Engineer: The target is tRNA 5-hydroxyuridine methyltransferase from Clostridia: MMRQDKMNKKELEKIKQKALEEHIPIIMDDTLEVVDKILKEVKPKRILEIGTAVGYSAMCFSEYLEDDGIIDTIERDEERITEAKINIRNVGVEEKINIYEGDAVEILPTLNEQYDIAFIDAAKGKYPFFLKEALRMLKPNGVILADNILYKGYVMSDYNKHKQRTAVRNLREYIKEVTEDPNLETEILEVGDGLAVSRRKKID

The starting minibinder is: MSRERAREVANEVRSRSPEAARTLRALAINLVIMYLEGDEEGGVQAVKRFFARFGIELTDDEARSLFRYLVREYRERHR

Modelled complex:
């Protein structure tokens, strides 16, 4: 049994259902299942999340924090931030989640914490930059999780749509970087719209 | 190298551990991307670097054969 206060799972389920009905992107169930297993293994003290949205994933992740554990999550959209704050309060985990309001490109360089887990689920054109910042702040044996890495399969196909070209190019760059970095052990899972799991190799 | 030899080399890595098999699958995804971008030479080097981590030293020609094998194998499995 977890030692932290039990969160309101009924409210969390309502938030999930509302997001699905309104077509608000949230972490998919099969992706979350994989992430939950990783979080149970790591038992993180601190998580970095890039892309709060309505707060659903952050609240799901908070269940696996060590006592006094913290999630630092970043969101720039004022309406989403307002909704996330309400949701987090209603679920009862506001002491575990810090929302940084603003552009992740501007906020990340100001952070100097050390993280067990970094979760990337934001502007796809910035994934290589988010990787650089996550690696700077990742603890030894830490894990970086990048959601939507295959982007509905576009990354693995010929693409021809103008708006998707930049996202696909940057996601391909991300995949190259994490698969070729000798200090990372990377798995790419085809759950949801693709999940990259990169584990920092143990330092002796 | 022949296709049969490429398969044997890939299977040697896969047999070392579940982690090795998973990381080889991640490499294959990267190689397919390089193939789609017309970057076979990048794929050759990525193959050489990856297999060197398992003590398998490849010539450029061997790595090219393995690159083409891994790309084809992945794409056939994901038709």
């Amino acid at each position: 049994m977890m030692r932290q206060d039990k969160m309101n799972k009924k409210e969390l389920e309502k938030i999930k259902q509302k997001a699905l009905e309104e077509h608000i992107p949230i972490i998919m169930d099969d992706t979350l299942e994989v992430v939950d297993k990783i979080l149970k293994e790591v038992k993180p003290k601190r998580i970095l999340e890039i892309g709060t949205a309505v707060g659903y994933s952050a609240m799901c992740f908070s269940e696996y924090l060590e006592d006094d554990g913290i999630i630092d999550t970043i969101e720039r959209d004022e309406e989403r931030i307002t909704e996330a704050k309400i949701n987090i309060r209603n679920v009862g985990v506001e002491e575990k989640i810090n929302i940084y309001e603003g552009d992740a490109v501007e906020i990340l360089p100001t952070l100097n914490e050390q993280y067990d887990i970094a979760f990337i689920d934001a502007a796809k054109g910035k994934y290589p930059f988010f990787l650089k910042e996550a690696l700077r702040m990742l603890k030894p044996n830490g894990v970086i999780l990048a959601d939507n890495i295959l982007y509905k399969g576009y990354v693995m196909s010929d693409y021809n749509k103008h708006k998707q070209r930049t996202a696909v190019r940057n996601l391909r760059e991300y995949i190259k970087e994490v698969t070729e970095d000798p200090n990372l052990e990377t798995e790419i899972l085809e759950v949801g719209d693709g999940l990259a799991v990169s584990r920092r190799k143990k330092i002796d | 190298m022949s296709r049969e030899r490429a398969r044997e080399v890939a299977n040697e890595v896969r047999s070392r551990s579940p982690e090795a098999a998973r990381t080889l699958r991640a490499l294959a995804i990267n190689l397919v991307i390089m193939y789609l971008e017309g970057d076979e030479e990048g794929g050759v080097q990525a193959v050489k670097r990856f297999f060197a981590r398992f003590g398998i030293e490849l010539t450029d020609d061997e790595a090219r054969s393995l690159f083409r094998y891994l790309v084809r194998e992945y794409r056939e499995r994901h038709r």

Analyst: All structures and binding outcomes here are computed predictions, not measurements.

Engineer: What does Ala26Leu/Ile29Tyr do in the binder's helix 2?

Analyst: Predicted binding is greatly reduced. Originally, Ala26 rests against target Glu187 and Ile188, and Ile29 against target Met156 and Ile188. The variant cannot be placed reliably. Larger side chains may crowd this patch, though neither change is isolated.

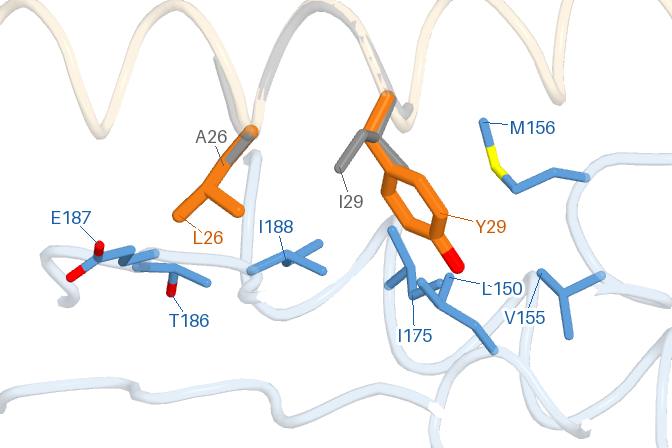
Ala26Leu/Ile29Tyr is overlaid on the earlier pose, with old side chains gray, new ones orange, and target residues including Met156, Glu187 and Ile188 blue. Dashes in these pictures mark polar contacts in a single prediction; the description keeps to bonds found in a majority of the models.

Engineer: And Arg49Tyr, in helix 3?

Analyst: Predicted affinity decreases sharply. Arg49 forms a salt bridge with target Glu180, whereas neutral tyrosine finds no lasting partner. Binder Ala26 and Ile33 also lose some packing, so the bridge probably steadies the wider interface.

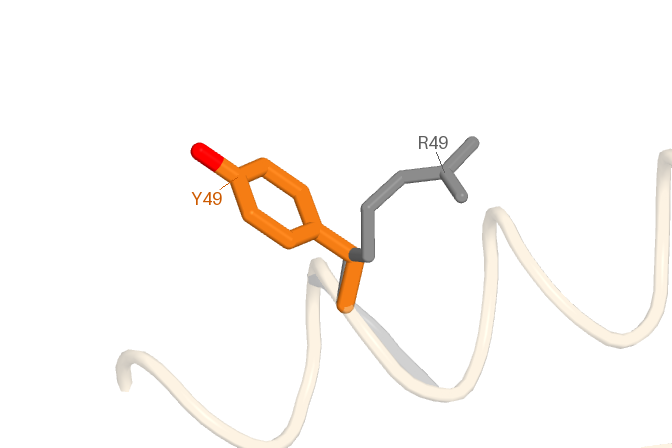
Arg49Tyr is shown with the old binder laid onto the new pose.

Engineer: What about Pro18Arg, in helix 2?

Analyst: Predicted binding is essentially unchanged. Neither residue consistently reaches the target, and the starting design remains the incumbent.

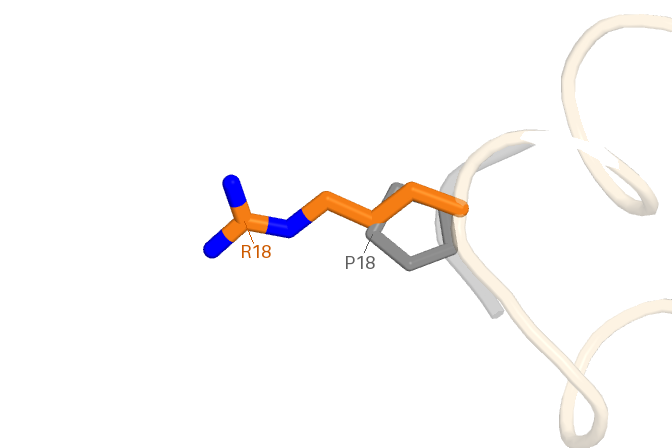
Pro18Arg is shown with no target residue nearby.

Engineer: How does Ile33Leu/His78Thr fare, in helices 2 and 4?

Analyst: It is a poorer predicted binder. Leucine meets the same target residues as isoleucine: Val155, Met156, Arg172 and Ile175. Either residue at 78 only grazes target Glu190. Binder Ala26 loses contact with target Glu187, but otherwise the contacts explain little.

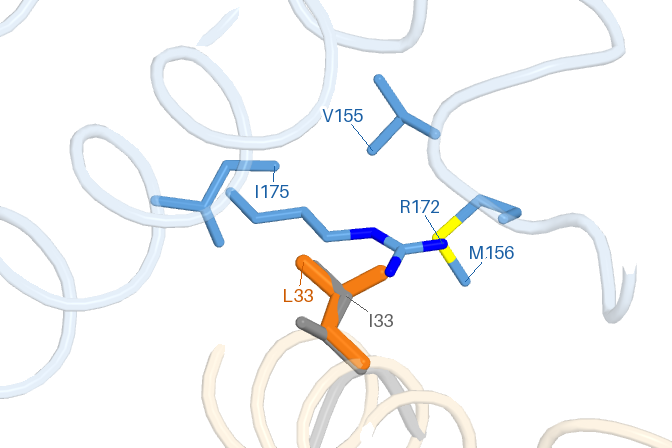
Ile33Leu sits among target Val155, Met156, Arg172 and Ile175.

Engineer: And Arg53Tyr, in helix 3?

Analyst: Predicted affinity stays about level. Tyrosine removes a positive charge near target Lys201 and only brushes that residue, suggesting the original repulsion costs little.

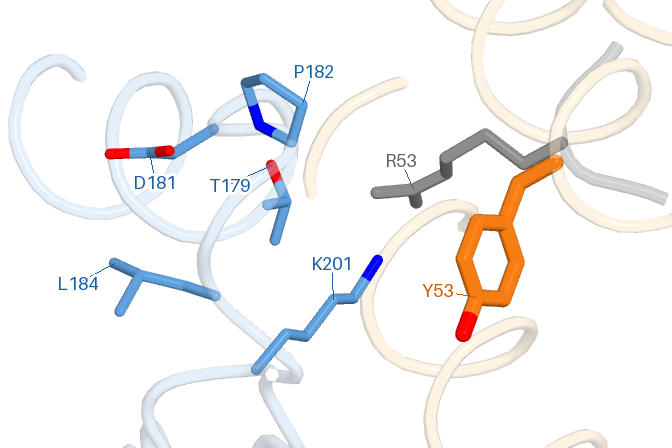
Arg53Tyr appears near target Pro182 and Lys201.

Engineer: What happens with Ile33Gln?

Analyst: It is predicted to bind more weakly. Glutamine gains a hydrogen bond to the backbone of target Arg172 but loses contact with target Met156. That bond probably cannot repay burying a polar amide in a largely hydrophobic site.

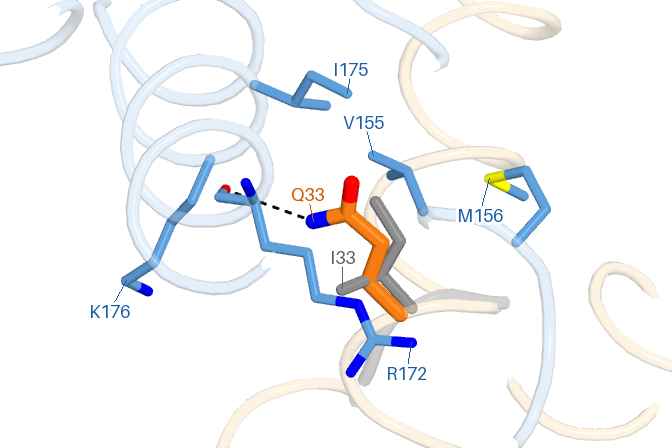
Ile33Gln is shown with target Val155, Met156, Arg172 and Ile175.

Engineer: And Ala46Met, in helix 3?

Analyst: Predicted binding is reduced. Alanine scarcely reaches target Glu180, while methionine presses against it. Binder Asn30 loses its hydrogen bond to that glutamate and its packing against target Thr179, so the added bulk seems to disturb existing contacts.

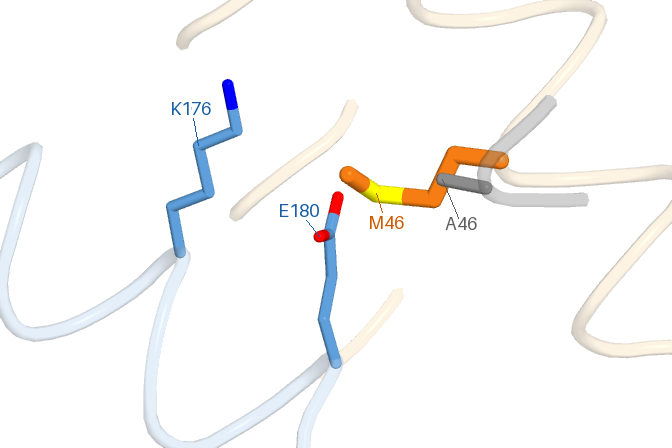
Ala46Met appears beside target Lys176 and Glu180.

Engineer: What does Glu19Asn/Ala26Tyr do in helix 2?

Analyst: It is a much poorer predicted binder. In the incumbent, Glu19 skims target Glu185 and Ala26 fits against target Glu187 and Ile188. The variant has no dependable binding arrangement. Crowding at 26 is again plausible, but not isolated.

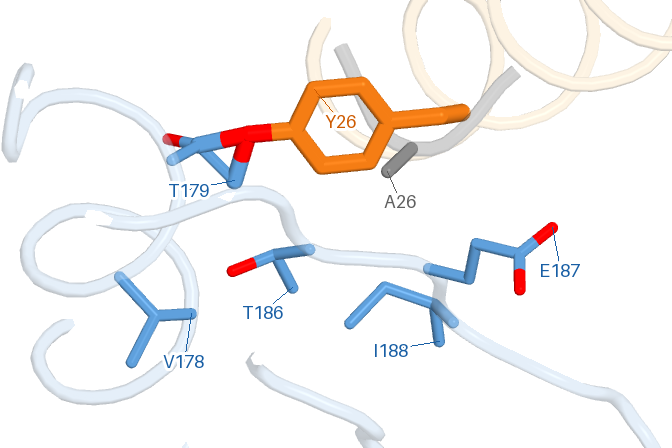
Ala26Tyr is shown near target Thr186, Glu187 and Ile188.

Engineer: And Ala26His/Leu36Val, on the same helix?

Analyst: Predicted affinity decreases. Histidine contacts target Thr179 and Thr186 instead, hydrogen bonding to the latter's backbone. Position 36 keeps target Ser157 but trades Met156 for Asp158. Binder Asn30 and Arg49 both lose their bonds to target Glu180, which may outweigh the new contacts.

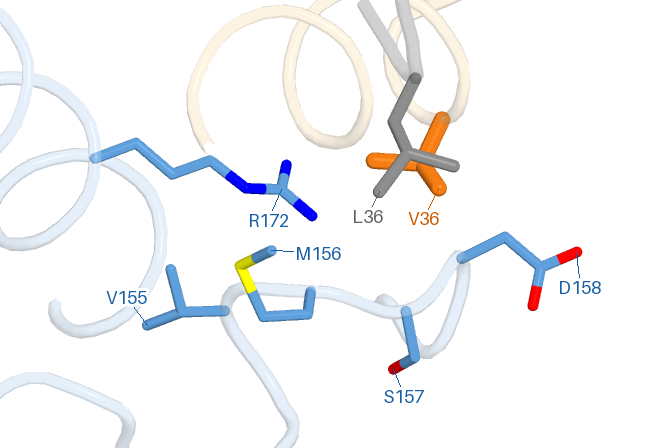
Leu36Val appears by target Met156, Ser157 and Asp158.

Engineer: What about Ile33Tyr/Met34Asp?

Analyst: Predicted binding is greatly reduced. The incumbent has Ile33 in its hydrophobic site and Met34 against target Lys176. The variant's placement is too uncertain to assign contacts, and either change could be responsible.

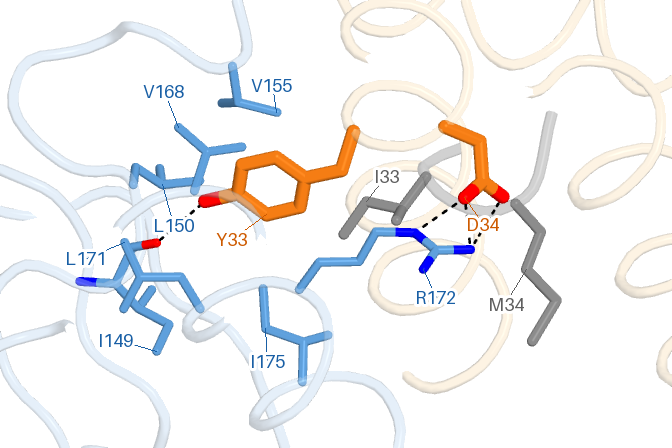
Ile33Tyr/Met34Asp is shown with target Val155, Arg172 and Ile175.

Engineer: How does Arg53Met compare?

Analyst: Predicted binding is about the same. Like tyrosine, methionine removes the charge and makes only glancing contact with target Lys201. This position appears tolerant.

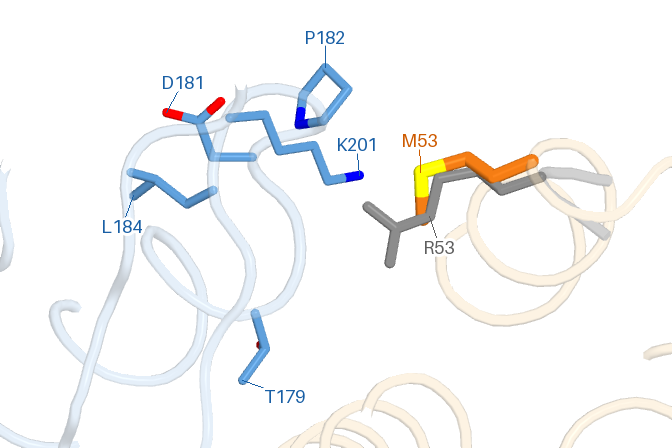
Arg53Met lies near target Pro182 and Lys201.

Engineer: And Met34Asp alone?

Analyst: It is predicted to bind far more weakly, with no reliable placement. Aspartate might seem suited to target Lys176, but it probably lacks the length to replace methionine's packing and may repel target Glu180.

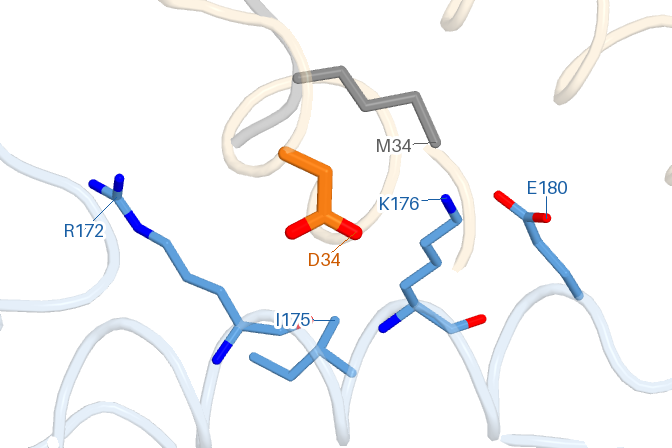
Met34Asp is overlaid on the earlier pose near target Lys176 and Glu180.

Engineer: What does Glu19Gln/Leu27Phe do in helix 2?

Analyst: Predicted binding is greatly improved, making this the incumbent. Gln19 keeps a light contact with target Glu185 and adds one with Glu187. Phe27 brushes target Thr179 and Glu180, where leucine has no stable contact. Removing a negative charge near two glutamates may help, but such faint contacts do not settle which change matters.

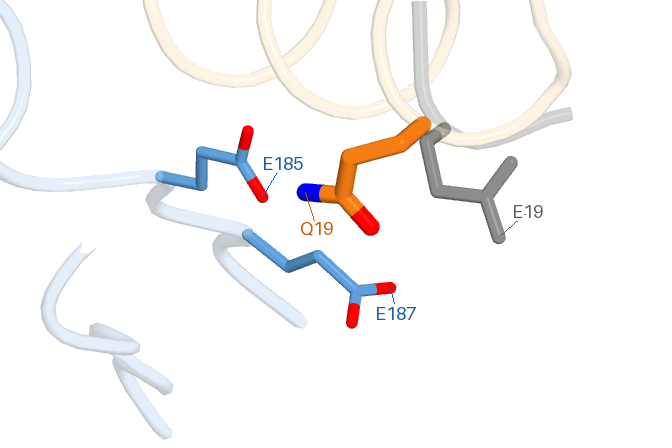
Glu19Gln appears beside target Glu185 and Glu187.

Engineer: On that background, what about Arg22Leu/Leu36Gly, also in helix 2?

Analyst: Predicted affinity decreases. Leu22 still lies against target Glu187 but cannot form arginine's salt bridge, and Gly36 gives up target Met156 and Ser157. Binder Glu37 also loses its bridge to target Arg172. New contacts elsewhere apparently fail to compensate.

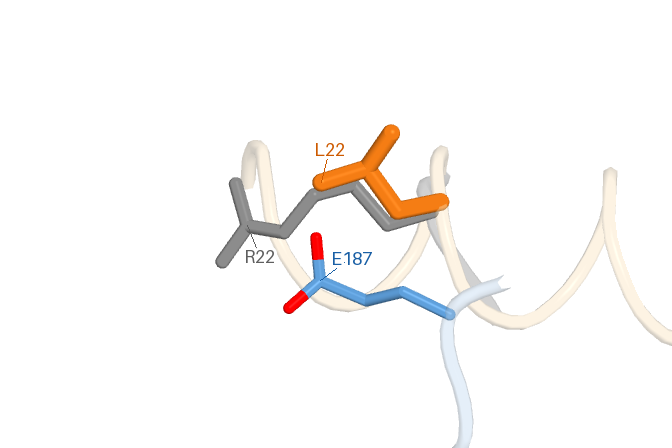
Arg22Leu is shown with target Glu187.

Engineer: And Phe27Ser/Val32Tyr?

Analyst: Predicted binding is roughly unchanged, so the incumbent stays. Ser27 still grazes target Thr179, and Tyr32 meets target Met156 as valine does. Phenylalanine may be dispensable, unless tyrosine offsets its loss.

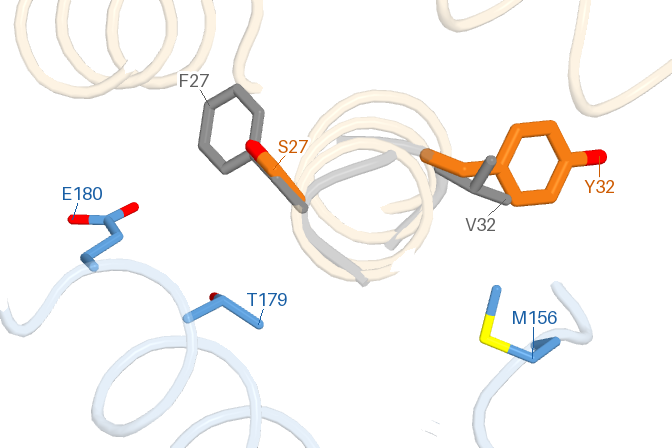
Phe27Ser/Val32Tyr appears with target Met156, Thr179 and Glu180.

Engineer: How does Gln19Arg/Met34Asp fare?

Analyst: It is a far poorer predicted binder, despite new salt bridges from Arg19 to target Glu185 and from Asp34 to target Lys176. Arg19 also approaches the target's positive Arg199, and methionine's packing is gone. The trial of Met34Asp alone suggests aspartate could account for much of the drop.

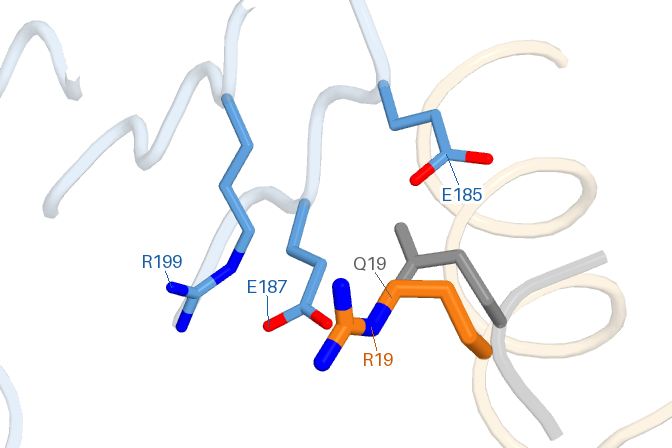
Gln19Arg is shown near target Glu185, Glu187 and Arg199.

Engineer: And Met34Arg?

Analyst: Predicted affinity increases, and this becomes the incumbent. Arginine keeps methionine's packing against target Lys176 despite their like charges, and adds a salt bridge to target Glu180. Binder Glu37 now pairs with that lysine, perhaps easing the repulsion. Binder Ile29 also gains contact with target Ile175, and binder His78 hydrogen bonds to target Glu190.

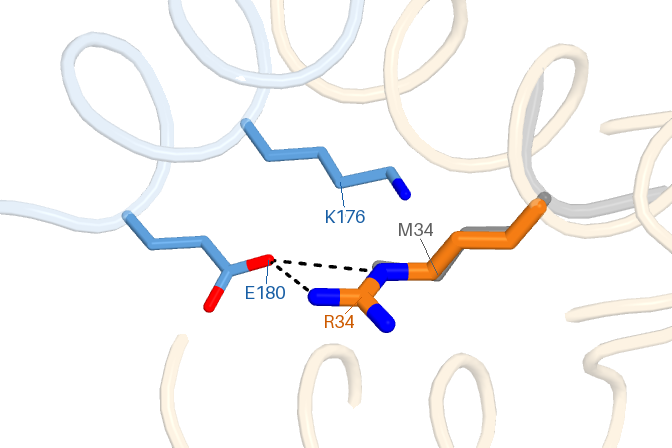
Met34Arg appears beside target Lys176 and Glu180.

Engineer: Which design is best overall?

Analyst: The one carrying Glu19Gln/Leu27Phe/Met34Arg, predicted to bind far more tightly than the start: MSRERAREVANEVRSRSPQAARTLRAFAINLVIRYLEGDEEGGVQAVKRFFARFGIELTDDEARSLFRYLVREYRERHR

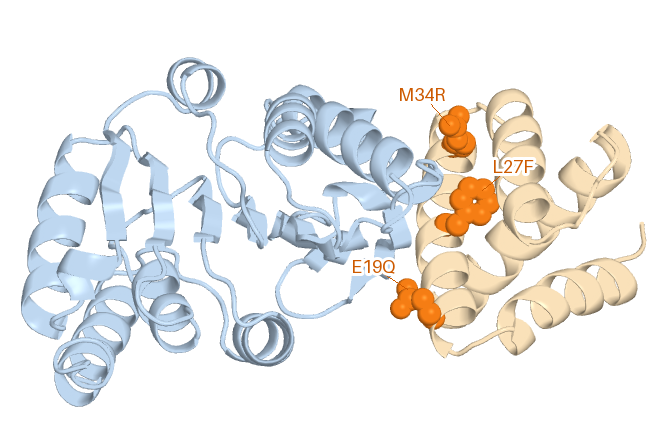
The final complex shows the target pale blue and the binder pale orange, with changed side chains as orange spheres.

Engineer: What does this target want from a binder?

Analyst: The predictions favor a hydrophobic face on binder helix 2, with Ile29, Val32, Ile33 and Leu36 gathered around target Met156. Polar partners surround it. Binder Asn30, Arg34 and Arg49 engage target Glu180, binder Arg22 pairs with target Glu187, and binder Glu37 bridges target Arg172 and Lys176.

On the binder, they favor a long, positive side chain at 34, and neutral Gln19 together with Phe27. Small Ala26 looks safest, although every larger replacement comes with another change. Positions 18 and 53 tolerate the substitutions tried.

The predictions disfavor aspartate at 34, polar glutamine at 33, methionine's bulk at 46, and giving up the salt bridge at 49. A new hydrogen bond or salt bridge may not pay when it costs existing packing.